# Changing a minibinder's side chains against an archaeal PadR regulator

## The starting design

The target was an archaeal transcriptional regulator of the PadR family, and the binder was a 72-residue miniprotein. All structures and outcomes described here came from model predictions, and none was measured in an experiment.

Target sequence: MASGKPMNRLRRKTTTECLWPYILSLMKEEPIYAYEIRDMVEKRFGFKVGQVTAYMVLYKLEKEGYVETEWRQVNNRQRKYYKITPPGNRAFKDAKEYLKEASESL

Starting binder: GEEGESEAEILMQIAKKSFEVFEKMKKAKNFDEVEDDLMDLFFFLDKKVENLPYPIRIEVIKQVKKEFDEAQ

Backbone model:
């Protein structure tokens, strides 16, 4: 009982239900190919994300101006890449600092 | 045995749940309540589309984006 339920809820609330900082962190160094985002999240952060959730969170970030898209032609195929914007980078840094402060105050 | 839901039945469930959530979103003044319902919708859709053919999953996502835009 004490083993899992509160921790499972905490994990869900801080990962899949708060996906946007993880997605932005993947974009810090270079634009990323949208198709690969779910795999990158799982490999880097260890949690799975569903297809609708990933695409809709990205769409919300784009509408809010935190990411922007660019289309690239790769092997005669158009691929949709996402890159972080200056407002997105500021939001990401603020999120990291908030989480650091929260963790340290426990 | 247990019968799997048809593609048409799954799409109807998706449409019904999406409509309920986006209508609530249009009427809501409490952002916290709407945000949780929206995330629950996305998780519901993740499960419902998991076994649908890829072209149909993409069409579901396109429709959800359209409804999301209309609800804002």
């Amino acid at each position: 009982m004490a083993s899992g339920k509160p921790m499972n809820r905490l994990r869900r609330k801080t990962t899949t239900e708060c996906l946007w900082p993880y997605i932005l962190s993947l974009m810090k160094e270079e634009p990323i190919y949208a198709y690969e985002i779910r795999d990158m999240v799982e490999k880097r952060f260890g949690f799975k994300v569903g297809q609708v959730t990933a695409y809709m969170v990205l769409y919300k970030l784009e509408k809010e101006g935190y990411v922007e898209t660019e289309w690239r032609q790769v092997n005669n195929r158009q691929r949709k890449y996402y890159k972080i914007t200056p407002p997105g980078n500021r939001a990401f840094k603020d999120a990291k600092e908030y989480l650091k402060e929260a963790s340290e105050s426990l | 045995g247990e019968e799997g839901e048809s593609e048409a039945e799954i799409l109807m469930q998706i449409a019904k749940k999406s409509f309920e959530v986006f209508e609530k979103m249009k009427k809501a003044k409490n952002f916290d309540e709407v945000e949780d319902d929206l995330m629950d919708l996305f998780f519901f859709l993740d499960k419902k589309v998991e076994n649908l053919p890829y072209p149909i999953r993409i069409e579901v996502i396109k429709q959800v984006k359209k409804e999301f835009d209309e609800a804002q």

The binder met the target with its second and third helices. On helix 2, Asp46 hydrogen-bonded to the backbone of target Gln51, Val52 and Thr53, and to the Thr53 side chain. Nearby, binder Phe42 lay against target Thr53 and Met56, binder Leu45 against target Val52, and binder Phe43 against target Thr16, Glu17 and Thr53.

On helix 3, Ile61, Val64, Lys65 and Phe68 followed the target helix from Gln51 to Lys60. Binder Arg57 hydrogen-bonded to target Gln51, while binder Asp69 made a hydrogen bond to target Tyr59 and a salt bridge to target Lys63.

Each step changed the best design so far, called the parent, and was compared with it.

## Step 1: M39W

The M39W change was predicted to boost affinity for the target. On binder helix 2, Met39 had only grazed target Thr16, Glu17 and Thr53, whereas Trp39 settled against target Glu17 and Val57. The broad, rigid indole probably covered this surface better than the thin, flexible methionine. This variant became the parent.

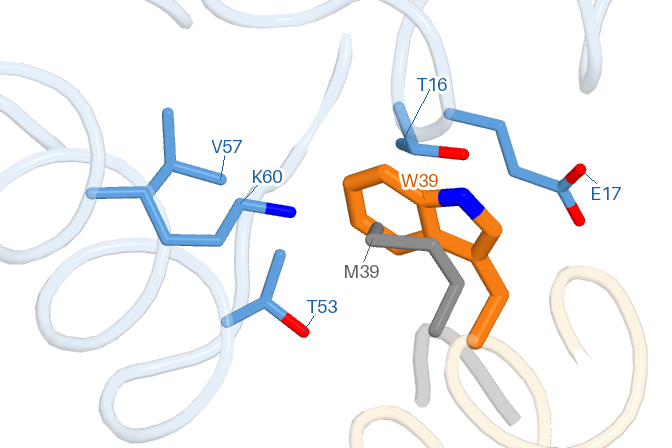
M39W near target Thr16, Glu17, Thr53, Val57 and Lys60, with the old side chain in gray, the new one in orange and target residues in blue. Only one of the repeated predictions is pictured each time, with dashes for its possible hydrogen bonds; the description keeps to bonds found in a majority of the models.

## Step 2: V64A

With V64A, the binder was predicted to rank alongside the parent. Both valine and alanine at this helix 3 position made only light contact with target Met56, so the extra methyl groups of valine apparently added little. The parent kept Val64.

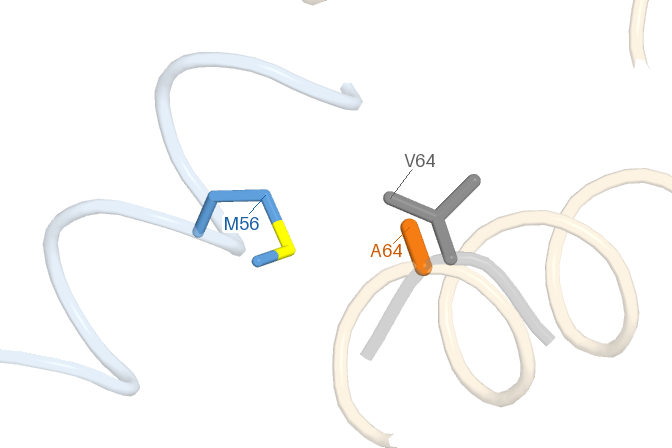
V64A beside target Met56.

## Step 3: F42Y and F68Y

In the variant with F42Y and F68Y, the modelled hold on the target was stronger. Binder Tyr42 lay against target Thr53 and Met56, as the phenylalanine had. Binder Tyr68 stayed on target Met56 and Tyr59, though it lost contact with Lys60 in this model.

Tyrosine keeps the aromatic ring and adds a hydroxyl that can suit a partly exposed site. No new hydrogen bond to the target appeared, however, and the contacts did not explain the gain. Both changes were carried forward, their separate effects unknown.

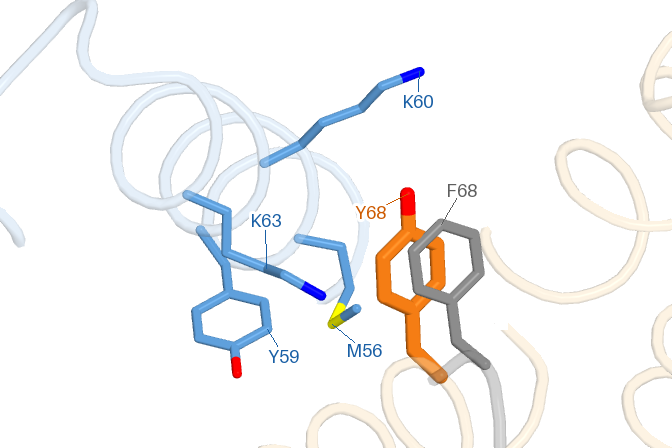
F68Y with target Met56, Tyr59, Lys60 and Lys63.

## Step 4: M25A, F43A, R57Q and K65I

Against the target, the form with M25A, F43A, R57Q and K65I performed better than the parent in the prediction. Binder position 25, on helix 1, had no lasting target contact before or after. Binder Ala43 gave up the phenylalanine's contact with target Glu17 and only brushed Thr53, and binder Gln57 lost the arginine's hydrogen bond to target Gln51.

Binder Ile65 rested on target Met56 and Tyr59, as lysine had, and a nonpolar side chain may have suited that greasy patch better. Elsewhere, binder Tyr54 gained a hydrogen bond to target Tyr55 and binder Ile58 settled against the same residue, although binder Asp40 came near the like-charged target Glu17. No single change could be credited, and all four passed into the new parent.

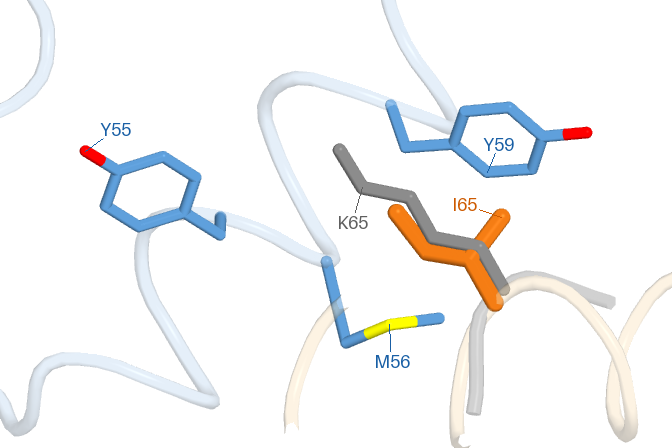
K65I with target Tyr55, Met56 and Tyr59.

## Step 5: Y42Q and Q57Y

Swapping in Y42Q and Q57Y was predicted to leave a much weaker binder. In the parent, Tyr42 spanned target Val52, Thr53 and Met56, but glutamine reached only Met56. Binder Tyr57 gained packing and a hydrogen bond with target Gln51, while binder Trp39 lost target Val57 and binder Tyr54 lost its bond to target Tyr55.

Trading a ring for a polar chain on a largely nonpolar surface was a plausible cause, though the changes were not separated. Neither was kept.

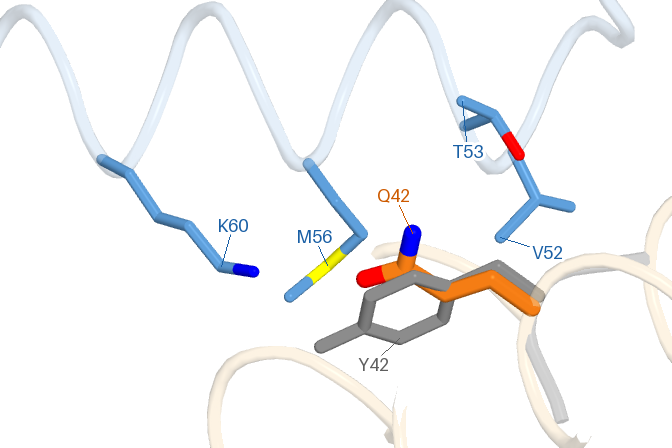
Y42Q with target Val52, Thr53, Met56 and Lys60.

## Step 6: W39I and L45F

Together, W39I and L45F compromised predicted affinity. The shorter binder Ile39 still met target Glu17 but no longer reached Val57. Binder Phe45 took over the leucine's contact with target Val52, while binder Val49 lost its own, perhaps through crowding. A new salt bridge from binder Glu35 to target Lys60 evidently did not compensate, and the parent was retained.

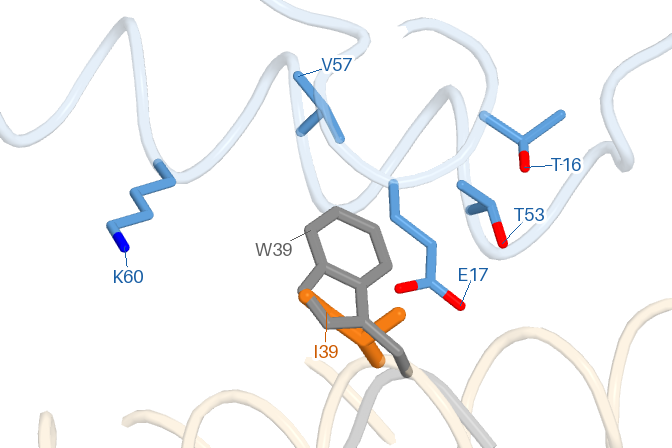
W39I with target Thr16, Glu17, Thr53, Val57 and Lys60.

## Step 7: W39H, Y42L, D46S and V64N

With W39H, Y42L, D46S and V64N, the binder was predicted to rank far below the parent. Binder His39 lost target Val57, binder Leu42 lost target Val52, and binder Asn64 only skimmed target Val52 and Met56. Binder Ser46 kept hydrogen bonds to the backbone of target Val52 and Thr53, but lost those to the Gln51 backbone and the Thr53 side chain.

A carboxylate suits the exposed backbone NH groups at the start of a helix, and a lone hydroxyl can only partly replace it. Packing and hydrogen bonding thinned together, so the loss could not be assigned to one change. All were dropped.

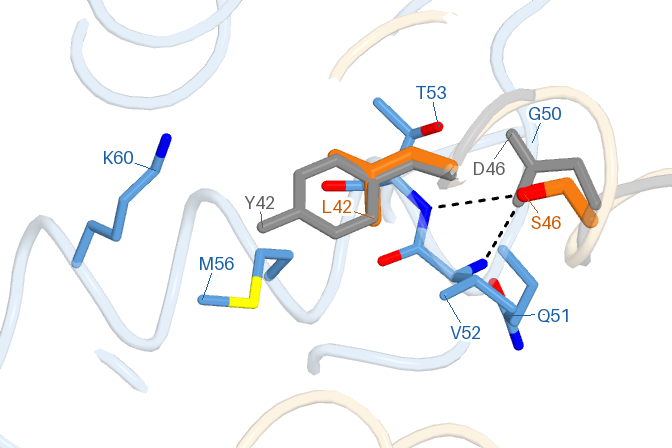
D46S and Y42L with target Gly50, Gln51, Val52, Thr53, Met56 and Lys60.

## Step 8: W39K and D69W

In the variant with W39K and D69W, the predicted hold on the target was far weaker. The model could not place the binder reliably, so no new contacts could be read. The changes removed the binder's indole from target Glu17 and Val57 and its carboxylate from target Tyr59 and Lys63, which may have loosened both helices at once. The parent stayed as it was.

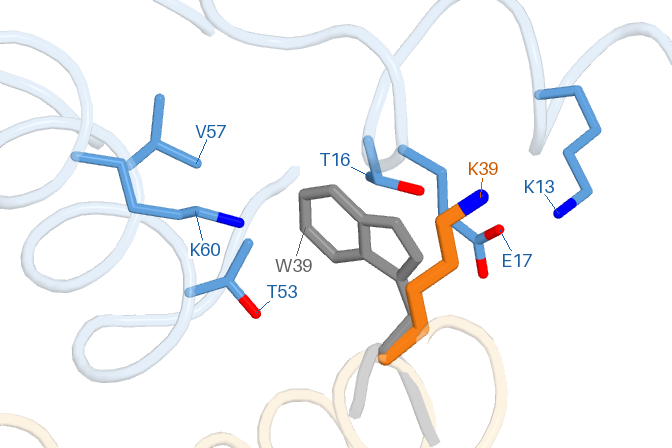
W39K laid onto the parent's pose, with target Lys13, Thr16, Glu17, Thr53, Val57 and Lys60.

## Step 9: D36W, Y42V, L45F and Y68E

The form with D36W, Y42V, L45F and Y68E was predicted to perform far worse than the parent. Its position on the target was too uncertain to interpret. In the parent, Asp36 formed a salt bridge with target Lys13, Leu45 touched target Val52, and Tyr42 and Tyr68 both lay on target Met56. Replacing those rings with a small valine and a charged glutamate could have stripped away central packing, but the other changes may also have mattered. None was carried forward.

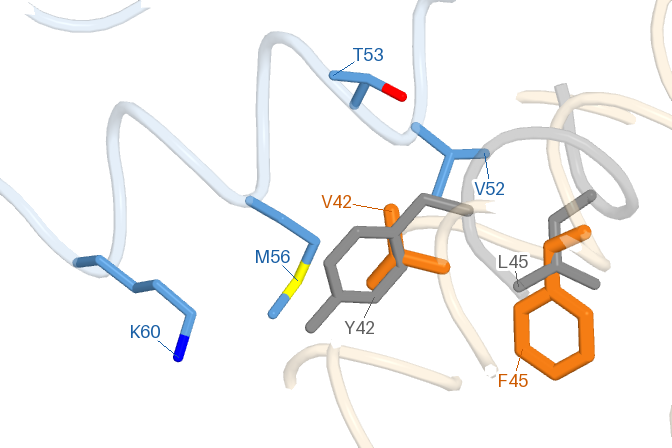
Y42V and L45F with target Val52, Thr53, Met56 and Lys60.

## Step 10: D69W

Swapping in D69W alone was expected to leave a weaker binder. Binder Trp69 still touched target Tyr59, but lacked the aspartate's hydrogen bond to it and the salt bridge to target Lys63. The neighboring binder Tyr68 also came away from target Met56 and Tyr59, suggesting that the bulky ring disturbed local packing.

The predicted loss was smaller than in step 8, implying that W39K had added to the damage there. Asp69 was retained.

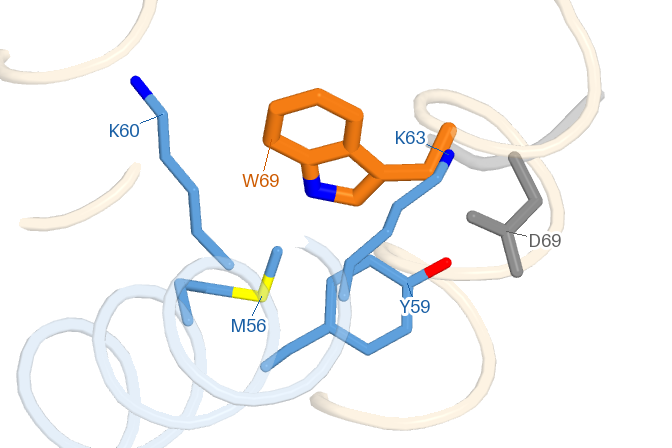
D69W with target Met56, Tyr59, Lys60 and Lys63.

## Step 11: D40N and D69N

The D40N and D69N pair spared predicted affinity. Binder Asn40 removed a negative charge near target Glu17 and made no lasting contact of its own. Binder Asn69 kept the hydrogen bond and packing with target Tyr59 but gave up the salt bridge to Lys63. Either both charges mattered little or their effects cancelled. The parent was left unchanged.

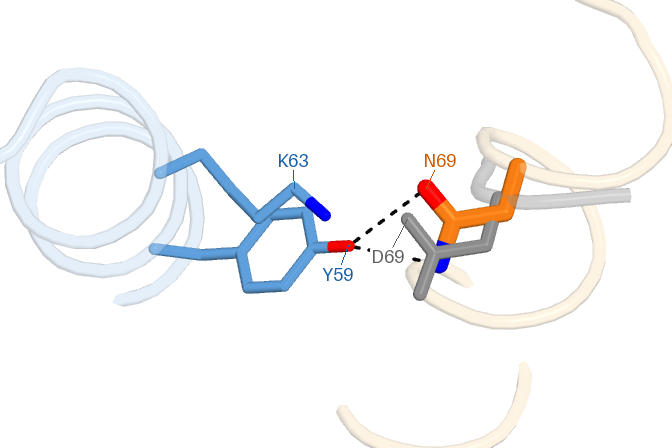
D69N with target Tyr59 and Lys63.

## Step 12: I65D

With I65D, the binder ranked level with the parent in the prediction. Binder Asp65 kept the contacts with target Met56 and Tyr59 and added a salt bridge to Lys63. Meanwhile, binder Tyr68 lost target Tyr59 and Lys60, and binder Asp69 lost its hydrogen bond to target Tyr59.

These gains and losses may have balanced, and position 65 evidently did not require a nonpolar side chain. Ile65 stayed in the parent.

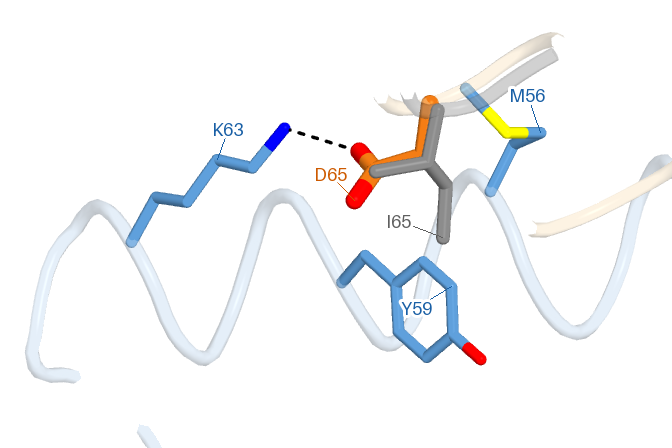
I65D with target Met56, Tyr59 and Lys63.

## Step 13: A43Y

In the A43Y variant, the computed hold on the target was essentially unchanged. Where alanine had only brushed target Thr53, binder Tyr43 lay against target Arg12, Thr16 and Glu17 and hydrogen-bonded to Glu17. However, binder Trp39 shifted from target Val57 toward Thr16 and Thr53, and binder Tyr42 lost target Thr53. The added ring seemed to gain contacts at its neighbors' expense, and it was not kept.

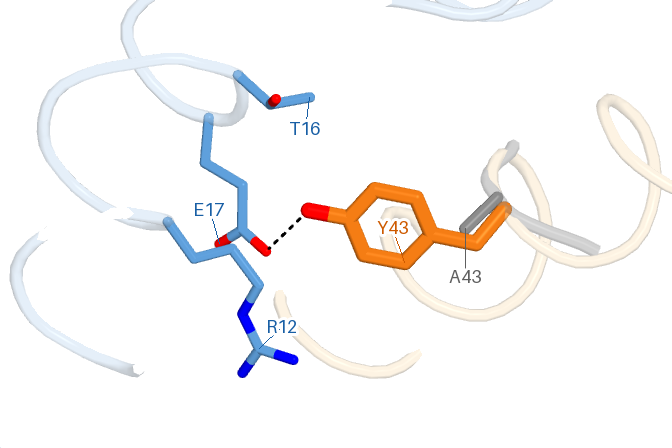
A43Y with target Arg12, Thr16 and Glu17.

## Step 14: K16M, W39M, Y54L and Q57R

The form with K16M, W39M, Y54L and Q57R performed worse than the parent in the model. Binder position 16 made no lasting target contact either way. Binder Met39 touched target Glu17 and Val57, as tryptophan had, though with a smaller side chain. Binder Leu54 lost the tyrosine's contacts with target Tyr35 and Tyr55, and binder Arg57 regained a hydrogen bond to target Gln51 but sat near the like-charged target Arg38.

Step 1 made the loss of tryptophan a reasonable suspect, and charge repulsion may have contributed. The parent was retained.

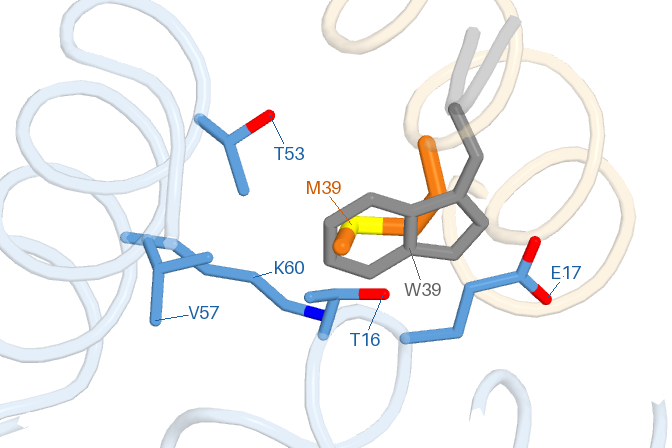
W39M with target Thr16, Glu17, Thr53, Val57 and Lys60.

## Step 15: Y54L

Swapping in Y54L alone was predicted to leave an equally good binder. On helix 3, Leu54 kept the packing against target Tyr35 but could not hydrogen-bond to target Tyr55. That bond therefore seemed dispensable, and Y54L by itself was unlikely to explain step 14. The parent kept Tyr54.

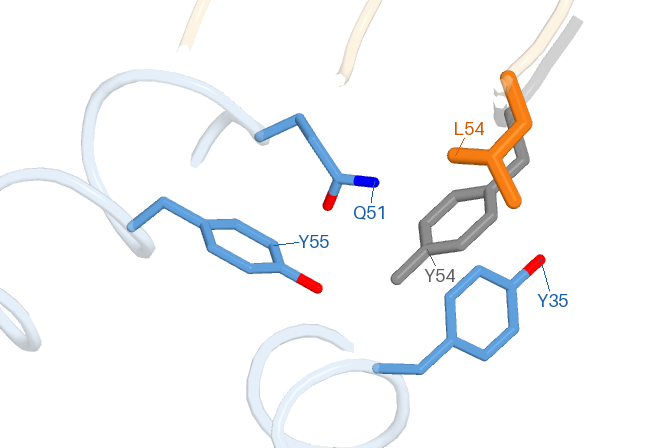
Y54L with target Tyr35, Gln51 and Tyr55.

## Step 16: D46V and Y54F

The D46V and Y54F pair severely compromised predicted affinity, and the model found no dependable placement for the binder. Valine's side chain cannot make the hydrogen bonds that binder Asp46 formed with target Gln51, Val52 and Thr53. Phenylalanine removed only the hydroxyl of binder Tyr54, which step 15 had suggested was expendable. D46V was thus the likelier cause, though it was not tested alone. Both changes were dropped.

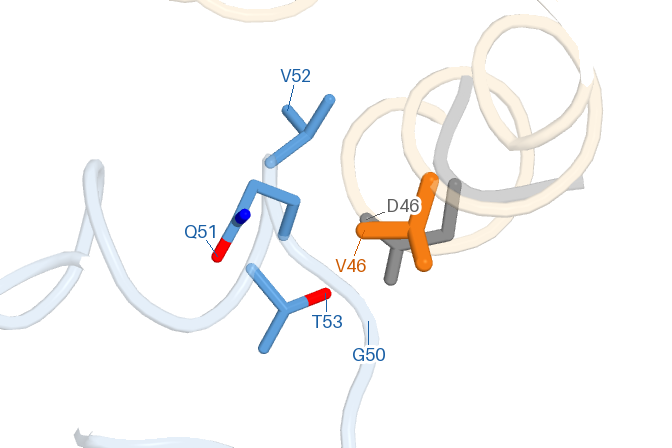
D46V laid onto the parent's pose, with target Gly50, Gln51, Val52 and Thr53.

## The final design

The best design overall was the parent made in step 4, carrying M25A, M39W, F42Y, F43A, R57Q, K65I and F68Y. It was predicted to bind far better than the starting design, and its interface was modelled with confidence.

Final binder: GEEGESEAEILMQIAKKSFEVFEKAKKAKNFDEVEDDLWDLYAFLDKKVENLPYPIQIEVIKQVIKEYDEAQ

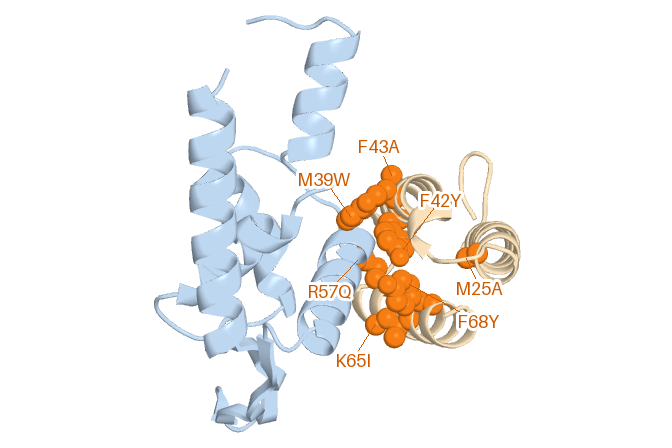
The whole final complex, with the target in pale blue, the binder in pale orange and the side chains that differ from the start as orange spheres.

## What this target wants from a binder

The predictions favored an aspartate at binder position 46, hydrogen-bonding to the start of the target helix at Gln51 to Thr53, with large aromatic side chains covering the surface nearby. Binder Trp39, against target Glu17 and Val57, was the only gain traced to a single change. Tyrosines at binder positions 42 and 68, both on target Met56, were favored as a pair. Binder Leu45, Val49, Ile58 and Ile61 completed the nonpolar packing on target Val52 and Tyr55.

Other binder positions were more forgiving in the models. Position 43 accepted alanine or tyrosine, 54 tyrosine or leucine, 64 valine or alanine, and 65 isoleucine or aspartate. Position 69, facing target Tyr59 and Lys63, suited a small polar side chain.

The predictions argued against tryptophan at binder position 69. They also disfavored replacing Asp46 or the rings at 39, 42 and 68, although those losses all came in combination with other changes. A new hydrogen bond or salt bridge brought no predicted gain when neighboring packing was lost along with it.